The two sequences come first; residues are numbered straight along each chain, not by an antibody scheme.

Target, a zinc finger CHC2-type domain-containing protein from Bacteria: MARIPEQEIERLKAEVSLQRLVEAKGVTLARQGKDWLGCCPFHADRTPSLVVSPGKNLWYCLGACATGGTVIDWVMKAERVSFRHAVELLRNDAPLTGPVVRQATVPKLAAPVGAGQSDHRRRGRR

Starting binder, a nanobody: QVQLVESGGGLVQAEGSLRLSCLVSGDSSDDIMLGWYRQAPGKQREFVARIAFNDLTKYADSVRGRFTISKDNSKKTLYLQMGSLQPEDTAVYYCRLTSGSSYWGQGTQVTVSS

Here is the predicted structure of the unmutated complex.
């Protein structure tokens, strides 16, 4: 398979909102200046250690994870997939944090359910 | 392409001070966090301190209050100011950059004599 074009990678980093992906993962974010803070979903944390910078569209965990990155890195860690697979997930969901996967909706007093259809429609490639 | 080069290590007496530097060279477009780790003989590498791109820091409990991490973006250099050094601080100190992947330096030896 061909390599993912550099233009496509840069487009995803610029156009996909990291804050939206983070909130879709169930992380409650509180504003602190230009950045947003929340509890990292990737390790047990009683104090906010996850920082999301909307201006840079970057995230990091200052706590036990000791990692961070772009929207692509977020999807890799959140969905436990390779770089290529993460790119494909991001390309195939517009909006990427939109509705839950094609399950029948239960009519009820629902919390916000706008989580994206992050579904594995496309195969990873190198 | 990214290289990390530590310097400033050496031999120092207990209660002394050292400042370590880590020069980050090469083109890395998404520098997320810089950090210091150390490895004493016969032990696993352990976290010492880290600083994120917005200057938020974290320290291992064993060094809090004695060590200060800082960076100078214009010089692409990470620093570790180490004070009140004890023999237990003896280790090879490594610089780490997180930028999508992790990059490590070769390490610089710090030896604290009693």
């Amino acid at each position: 398979m061909a390599r993912i074009p550099e233009q496509e990678i840069e487009r995803l980093k610029a156009e996909v909102s990291l804050q939206r992906l983070v909130e879709a993962k169930g992380v409650t974010l509180a504003r602190q200046g230009k950045d947003w803070l929340g509890c990292c979903p990737f390790h047990a944390d009683r104090t906010p250690s996850l920082v999301v910078s909307p201006g840079k569209n970057l995230w990091y965990c200052l706590g036990a994870c000791a990692t961070g990155g772009t929207v692509i890195d977020w999807v890799m860690k959140a969905e436990r997939v390779s770089f290529r697979h993460a790119v494909e997930l991001l390309r195939n969901d517009a909006p990427l944090t939109g509705p839950v996967v094609r399950q029948a909706t239960v009519p009820k007093l629902a919390a916000p359910v706008g989580a994206g259809q992050s579904d594995h429609r496309r195969r990873g490639r190198r | 392409q990214v290289q990390l080069v530590e310097s400033g290590g050496g031999l120092v007496q207990a209660e002394g001070s050292l400042r370590l530097s880590c020069l980050v060279s090469g083109d890395s477009s998404d520098d997320i966090m810089l950090g210091w780790y150390r490895q004493a003989p016969g032990k696993q590498r352990e976290f010492v301190a880290r600083i994120a791109f917005n200057d938020l820091t974290k320290y291992a409990d064993s060094v809090r209050g004695r060590f200060t991490i800082s960076k100078d973006n214009s010089k692409k250099t990470l620093y570790l100011q180490m004070g009140s050094l004890q023999p237990e601080d003896t280790a090879v100190y490594y610089c780490r950059l997180t930028s999508g992947s992790s990059y490590w330096g070769q390490g610089t030896q710090v030896t604290v004599s009693s």

CHC2 zinc fingers are best known from bacterial DNA primases. Everything below, structures and outcomes alike, is computed by a model; nothing has been measured in the lab.

The starting nanobody sits on a patch of the target centered on Y60, with L58 beside it, L62 and A66 on one flank, and G68 and G69 on another. Its first two loops do most of the work. In CDR1, D30 forms a salt bridge with the target's K13, I32 covers L58, Y60 and the glycines, and M33 rests on A66 and T67. In CDR2, R50 hydrogen-bonds to the backbone of L62, F53 lies across S53, K56, L58 and Y60, and N54 hydrogen-bonds to D35 and Y60. A52 touches Y60, and K58 touches L62. CDR3 makes only light contact.

## Design 1: positions 32, 50 and 96

The swaps are I to W at position 32, R to E at position 50 and R to Q at position 96. I32 covers the target's L58, Y60, G68 and G69; R50 holds the L62 backbone and lies on A66; R96 only grazes A66.

The triple variant is predicted to bind the target worse, so the starting design stays the best so far. The model finds no reliable placement for it. Replacing a positive side chain with a negative one at 50 probably costs the L62 bond, but the three swaps can't be separated.

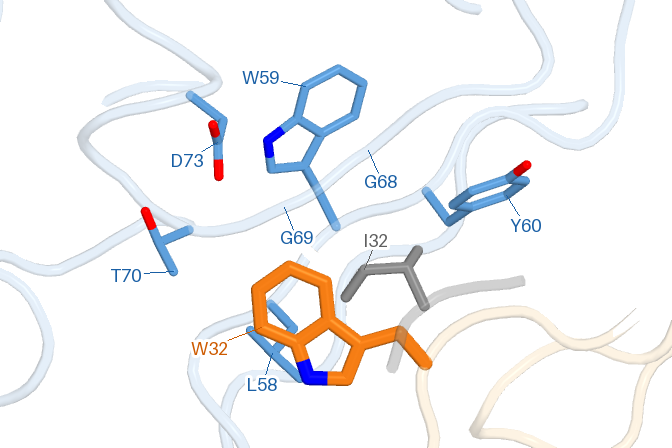
I to W at position 32, with the old side chain gray, the new one orange and target residues, including L58, Y60, G68 and G69, blue. Here and below, any dashes link polar atoms that lie close in one sampled model; the text goes by what most predictions agree on, which may be fewer bonds.

## Design 2: positions 50 and 100

Here R becomes H at position 50 and G becomes R at position 100. R50 makes the same contacts with the target's L62 and A66 as before, while G100 lies lightly against G68 and D73.

There is reason to expect that this pair makes binding to the target weaker, and the starting design is kept. No dependable pose emerges. Histidine is shorter than arginine and may not reach L62 as well, though the bulky new arginine at 100 could equally be at fault.

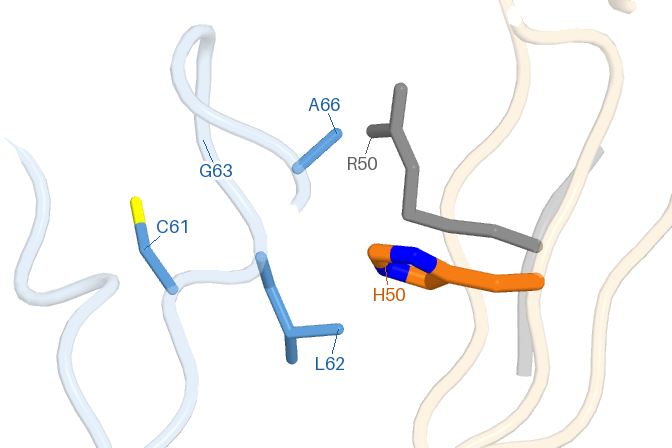
R to H at position 50, near the target's C61, L62, G63 and A66.

## Design 3: positions 98 and 100

The swaps are T to S at position 98 and G to N at position 100, both in CDR3. T98 lightly touches the target's A66, T67 and G68; G100 brushes G68 and D73.

If the binder takes on both, its engagement with the target will likely be impaired, and the starting design remains the reference. The variant's pose is uncertain. T to S is a mild change, so the added side chain at 100 is the likelier suspect, but nothing here isolates it.

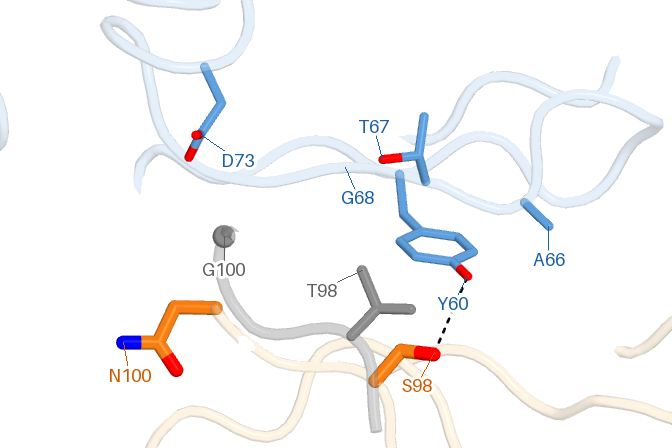
T to S at position 98 and G to N at position 100, near the target's Y60, A66, T67, G68 and D73.

## Design 4: positions 53 and 98

F becomes W at position 53 and T becomes V at position 98. F53 spreads over the target's S53, K56, L58 and Y60, and T98 makes its light contact with A66, T67 and G68.

Binding with the two swaps worsens in the prediction, and the starting design carries on. The model can't place the variant with confidence. Tryptophan stays aromatic but is larger, so it may not fit where phenylalanine does; the V at 98 may also contribute.

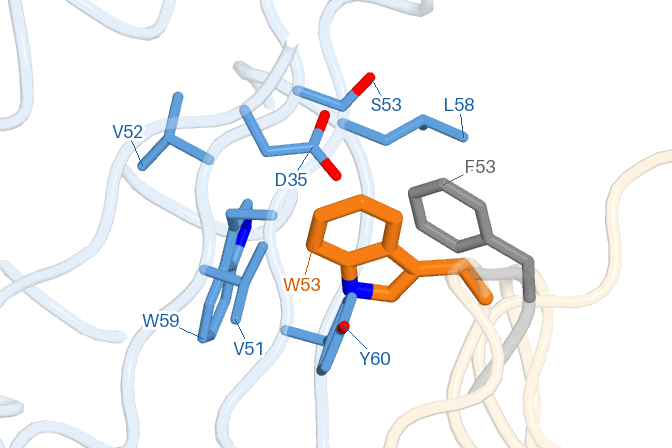
F to W at position 53, laid onto the earlier design's pose, near the target's D35, S53, L58 and Y60.

## Design 5: positions 32 and 33

Two CDR1 neighbors change: I to Q at position 32 and M to L at position 33. I32 covers the target's L58, Y60, G68 and G69, and M33 sits on A66 and T67.

The double variant is predicted to bind the target worse, leaving the starting design in place. Its pose can't be trusted. Glutamine puts a polar group where a greasy side chain met L58 and Y60, a plausible cause, though the pair is tested only together.

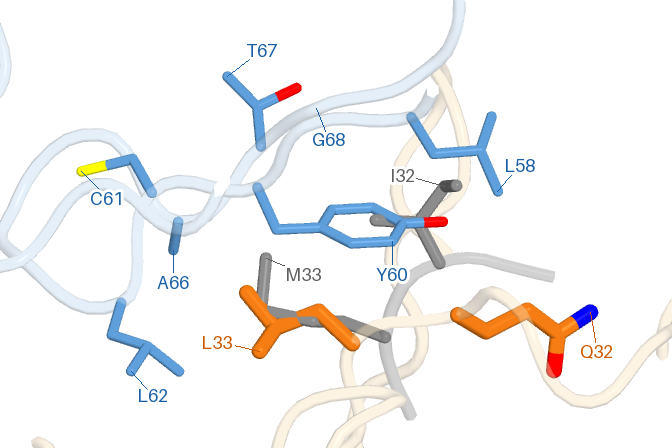
I to Q at position 32 and M to L at position 33, near the target's L58, Y60, A66, T67 and G68.

## Design 6: positions 30, 53 and 56

The swaps are D to E at position 30, F to L at position 53 and L to F at position 56. D30 pairs with the target's K13, F53 covers S53, K56, L58 and Y60, and L56 skims V51, Y60 and L62.

There is reason to expect that this trio makes binding to the target weaker, so the starting design is still the base. Again no firm pose appears. E keeps the negative charge at 30, whereas L gives up the aromatic ring at 53; that loss may matter most, but it isn't isolated.

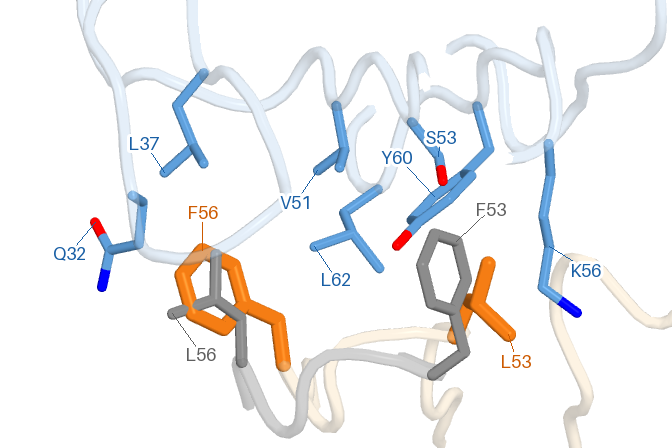
F to L at position 53 and L to F at position 56, near the target's V51, S53, K56, Y60 and L62.

## Design 7: position 56

A single swap, L to R at position 56. L56 has only faint contact with the target's V51, Y60 and L62.

If the binder takes on this arginine, its engagement with the target will likely be greatly enhanced, and this becomes the best design so far. R56 forms a salt bridge with D35, hydrogen-bonds to Q32 and still lies against V51 and Y60. The likely reason is charge: a positive side chain now meets a negative one.

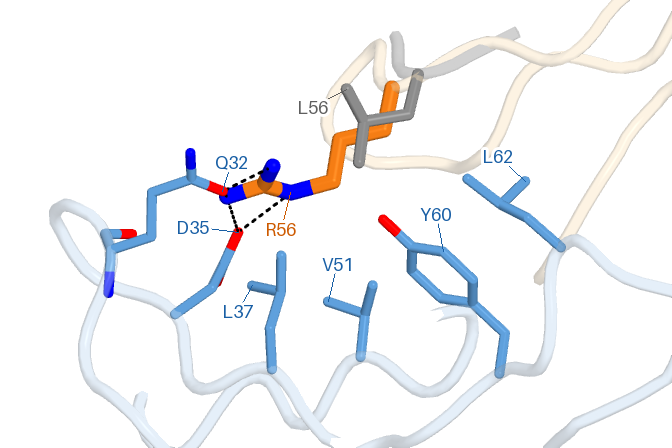
L to R at position 56, near the target's Q32, D35, V51 and Y60.

## Design 8: positions 52 and 56

On top of R56, A becomes V at position 52 and R becomes Y at position 56. A52 touches the target's Y60; R56 holds Q32 and D35.

Binding with these swaps worsens sharply in the prediction, so the R56 design is kept. The model offers no credible pose. Tyrosine has no positive charge to pair with D35, which probably hurts, though the bulkier V at 52 may add to it.

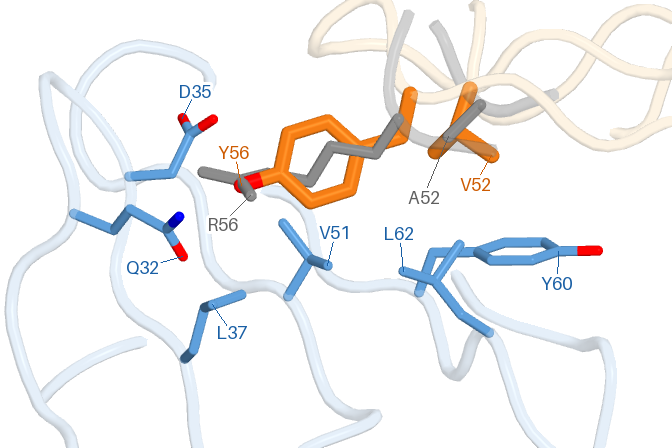
R to Y at position 56 and A to V at position 52, near the target's Q32, D35, V51 and Y60.

## Design 9: positions 56 and 58

R again becomes Y at position 56, now with K to D at position 58. R56 makes its salt bridge with the target's D35, and K58 lies on L62 and G63.

The double variant is predicted to bind the target far worse, and the R56 design stands. Where it would sit is unclear. Losing the charge pair at D35 is again a fair explanation, but the charge reversal at 58 is mixed in with it.

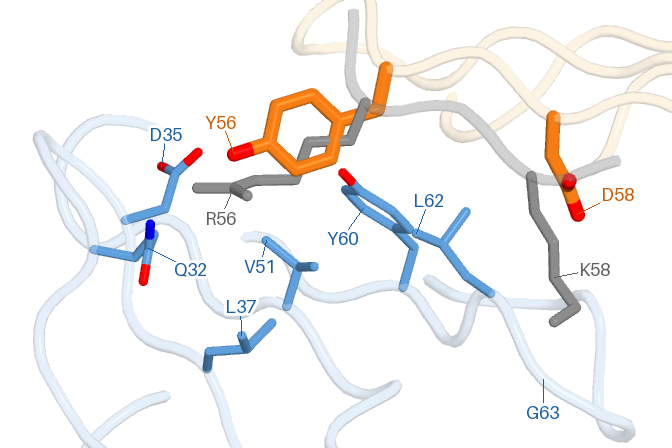
R to Y at position 56 and K to D at position 58, near the target's Q32, D35, L62 and G63.

## Design 10: position 54

One swap: N to K at position 54. N54 hydrogen-bonds to the target's D35 and Y60 and rests on Y60.

There is reason to expect that N to K makes binding to the target much weaker, so the R56 design remains the best so far. The model loses its grip on the pose. A long, charged side chain probably fits poorly where a compact polar one sat against Y60.

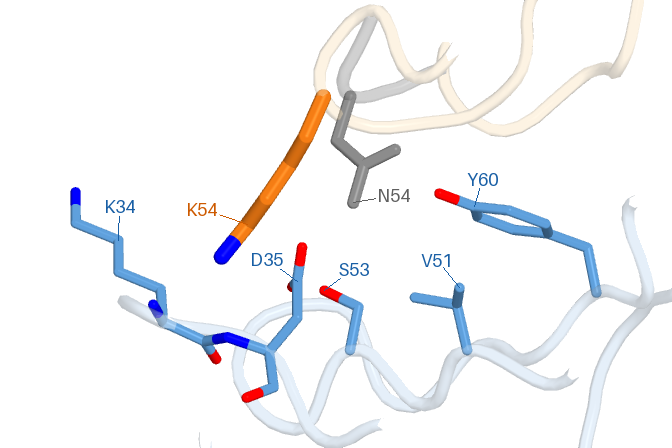
N to K at position 54, laid onto the earlier design's pose, near the target's K34, D35, V51, S53 and Y60.

## Design 11: positions 33 and 58

M becomes L at position 33 and K becomes L at position 58. M33 lies on the target's Y60, A66 and T67, and K58 on L62 and G63.

If the binder takes on both leucines, its engagement with the target will likely be preserved. With no clear gain, the R56 design is carried forward unchanged. L33 keeps all three contacts, and L58 keeps L62 but lets go of G63. Both new side chains are nonpolar, which seems to suit these surfaces.

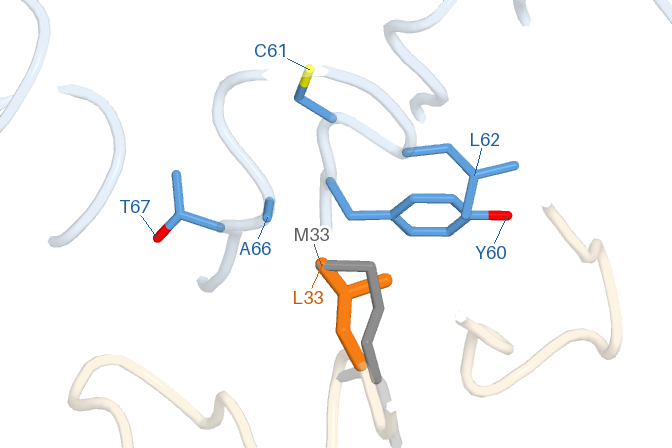
M to L at position 33, near the target's Y60, C61, L62, A66 and T67.

## Design 12: position 53

F to L at position 53, this time alone. F53 covers the target's S53, K56, L58 and Y60.

Binding with leucine here worsens greatly in the prediction, and the R56 design is retained. No convincing pose survives. Leucine is greasy too, so what is missing is probably the breadth of the aromatic ring.

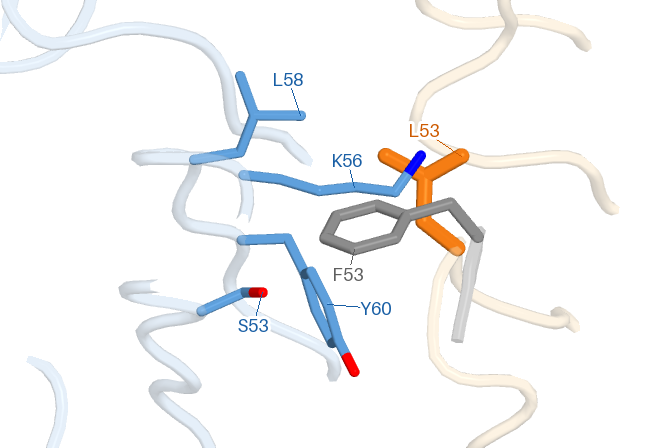
F to L at position 53, laid onto the earlier design's pose, near the target's S53, K56, L58 and Y60.

## Design 13: positions 33, 56 and 58

The swaps are M to F at position 33, R to D at position 56 and K to Y at position 58. M33 lies on the target's Y60, A66 and T67, R56 pairs with D35, and K58 touches L62 and G63.

The triple variant is predicted to bind the target far worse, so the R56 design holds its place. The pose is unresolved. An aspartate at 56 would face D35 with like charge, a probable penalty, though the other two swaps may share the blame.

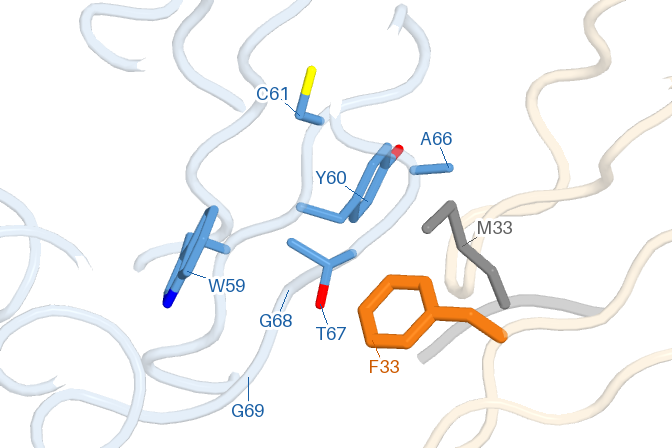
M to F at position 33, laid onto the earlier design's pose, near the target's Y60, A66, T67 and G68.

## Design 14: positions 30 and 54

D becomes H at position 30 and N becomes T at position 54. D30 forms the salt bridge with the target's K13; N54 hydrogen-bonds to D35 and Y60.

There is reason to expect that the pair makes binding to the target stronger, and it becomes the best design so far. H30 gives up K13 and settles on L58. T54 keeps Y60 but not D35, and M33 now also reaches L62. A small polar side chain seems enough at 54, but the gain belongs to the pair.

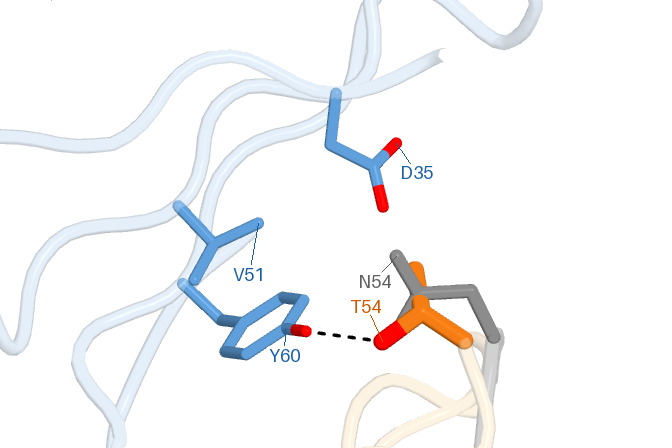
N to T at position 54, near the target's D35, V51 and Y60.

## Design 15: positions 52 and 96

A becomes S at position 52 and R becomes N at position 96. A52 rests on the target's Y60, and R96, in the current pose, hydrogen-bonds to the backbone of A66.

If the binder takes on both, its engagement with the target will likely be impaired, so the H30/T54 design is kept. S52 gains a hydrogen bond to Y60, but N96 has no steady contact and T54 no longer rests on Y60. The shorter side chain at 96 probably can't replace arginine's bond.

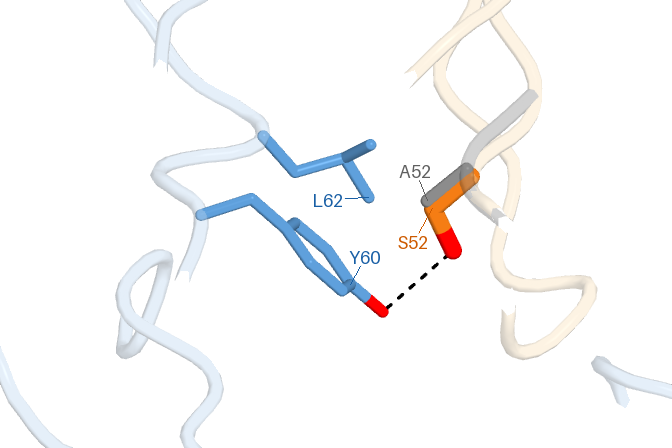
A to S at position 52, near the target's Y60 and L62.

## Design 16: positions 33 and 96

Two tyrosines go in: M to Y at position 33 and R to Y at position 96. M33 touches the target's Y60, L62, A66 and T67, and R96 bonds to the A66 backbone.

Binding with the two tyrosines worsens markedly in the prediction, and the H30/T54 design stays in front. The model gives no settled pose. A bulky ring at 33 may crowd this surface, but the loss of R96 is a rival explanation.

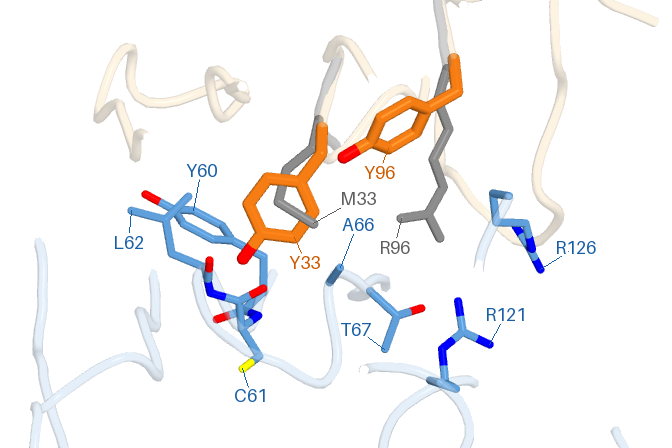
M to Y at position 33 and R to Y at position 96, laid onto the earlier design's pose, near the target's Y60, L62, A66 and T67.

## Design 17: positions 30, 33 and 58

H becomes Y at position 30, M becomes L at position 33 and K becomes L at position 58. H30 sits on the target's L58, M33 on Y60, L62, A66 and T67, and K58 on L62 and G63.

The triple variant is predicted to bind the target better and becomes the best design so far. Y30 reaches T70 as well as L58. L33 keeps Y60, A66 and T67, and L58 keeps L62. The larger aromatic ring at 30 may help, though the three swaps share the credit.

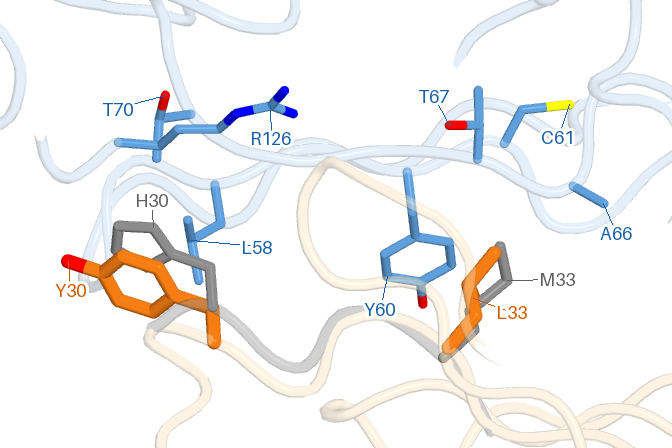
M to L at position 33 and H to Y at position 30, with the old binder laid onto the new pose, near the target's L58, Y60, A66, T67 and T70.

## Design 18: positions 30, 102 and 103

Y becomes F at position 30, S becomes G at position 102 and Y becomes M at position 103. Y30 touches the target's L58 and T70; S102 and Y103 have no steady contact with it.

There is reason to expect that this trio makes binding to the target weaker, so design 17 is not displaced. The pose shifts, F30 finds no lasting contact and T98 loses T67. The contacts don't show which swap causes the shift.

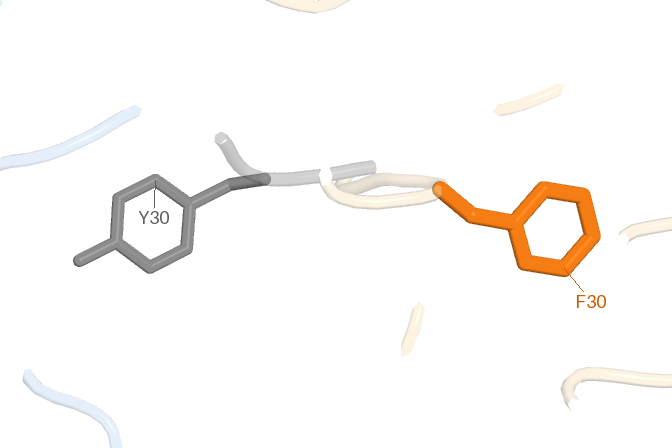
Y to F at position 30, with the old binder laid onto the new pose and no target residue close enough to be drawn.

## Where it ends up

Design 17 is the overall best, predicted to bind far better than the start. It carries Y30, L33, T54, R56 and L58.

Final binder: QVQLVESGGGLVQAEGSLRLSCLVSGDSSYDILLGWYRQAPGKQREFVARIAFTDRTLYADSVRGRFTISKDNSKKTLYLQMGSLQPEDTAVYYCRLTSGSSYWGQGTQVTVSS

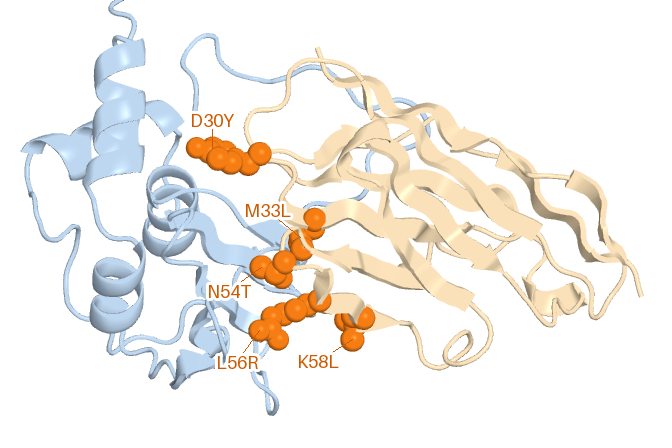
The whole final complex, with the target pale blue, the binder pale orange and the side chains that differ from the start shown as orange spheres.

## What this target wants from a binder

The predictions favor a binder that surrounds the target's Y60 with well-fitted side chains and answers the negative charge of D35. The clearest lesson is at position 56: arginine alone brings a large predicted gain, while designs with tyrosine or aspartate there fare far worse, always alongside other swaps.

Position 53 wants phenylalanine. Leucine alone costs a great deal, and tryptophan does no better in a paired design. Position 54 favors a small polar side chain that can bond to Y60; lysine alone is strongly disfavored.

Other lessons are softer because edits came together. Position 32 is best left as isoleucine, and position 50 as arginine, which holds the backbone near L62. Leucine suits 33 and 58 in the best design, while larger rings at 33 appear only in designs that do worse. At 30, the salt bridge with K13 seems dispensable, and tyrosine against L58 and T70 is a good choice. Alanine at 52, and arginine at 96, threonine at 98 and glycine at 100 in CDR3, are safest unchanged, since every design that alters them is predicted to do worse.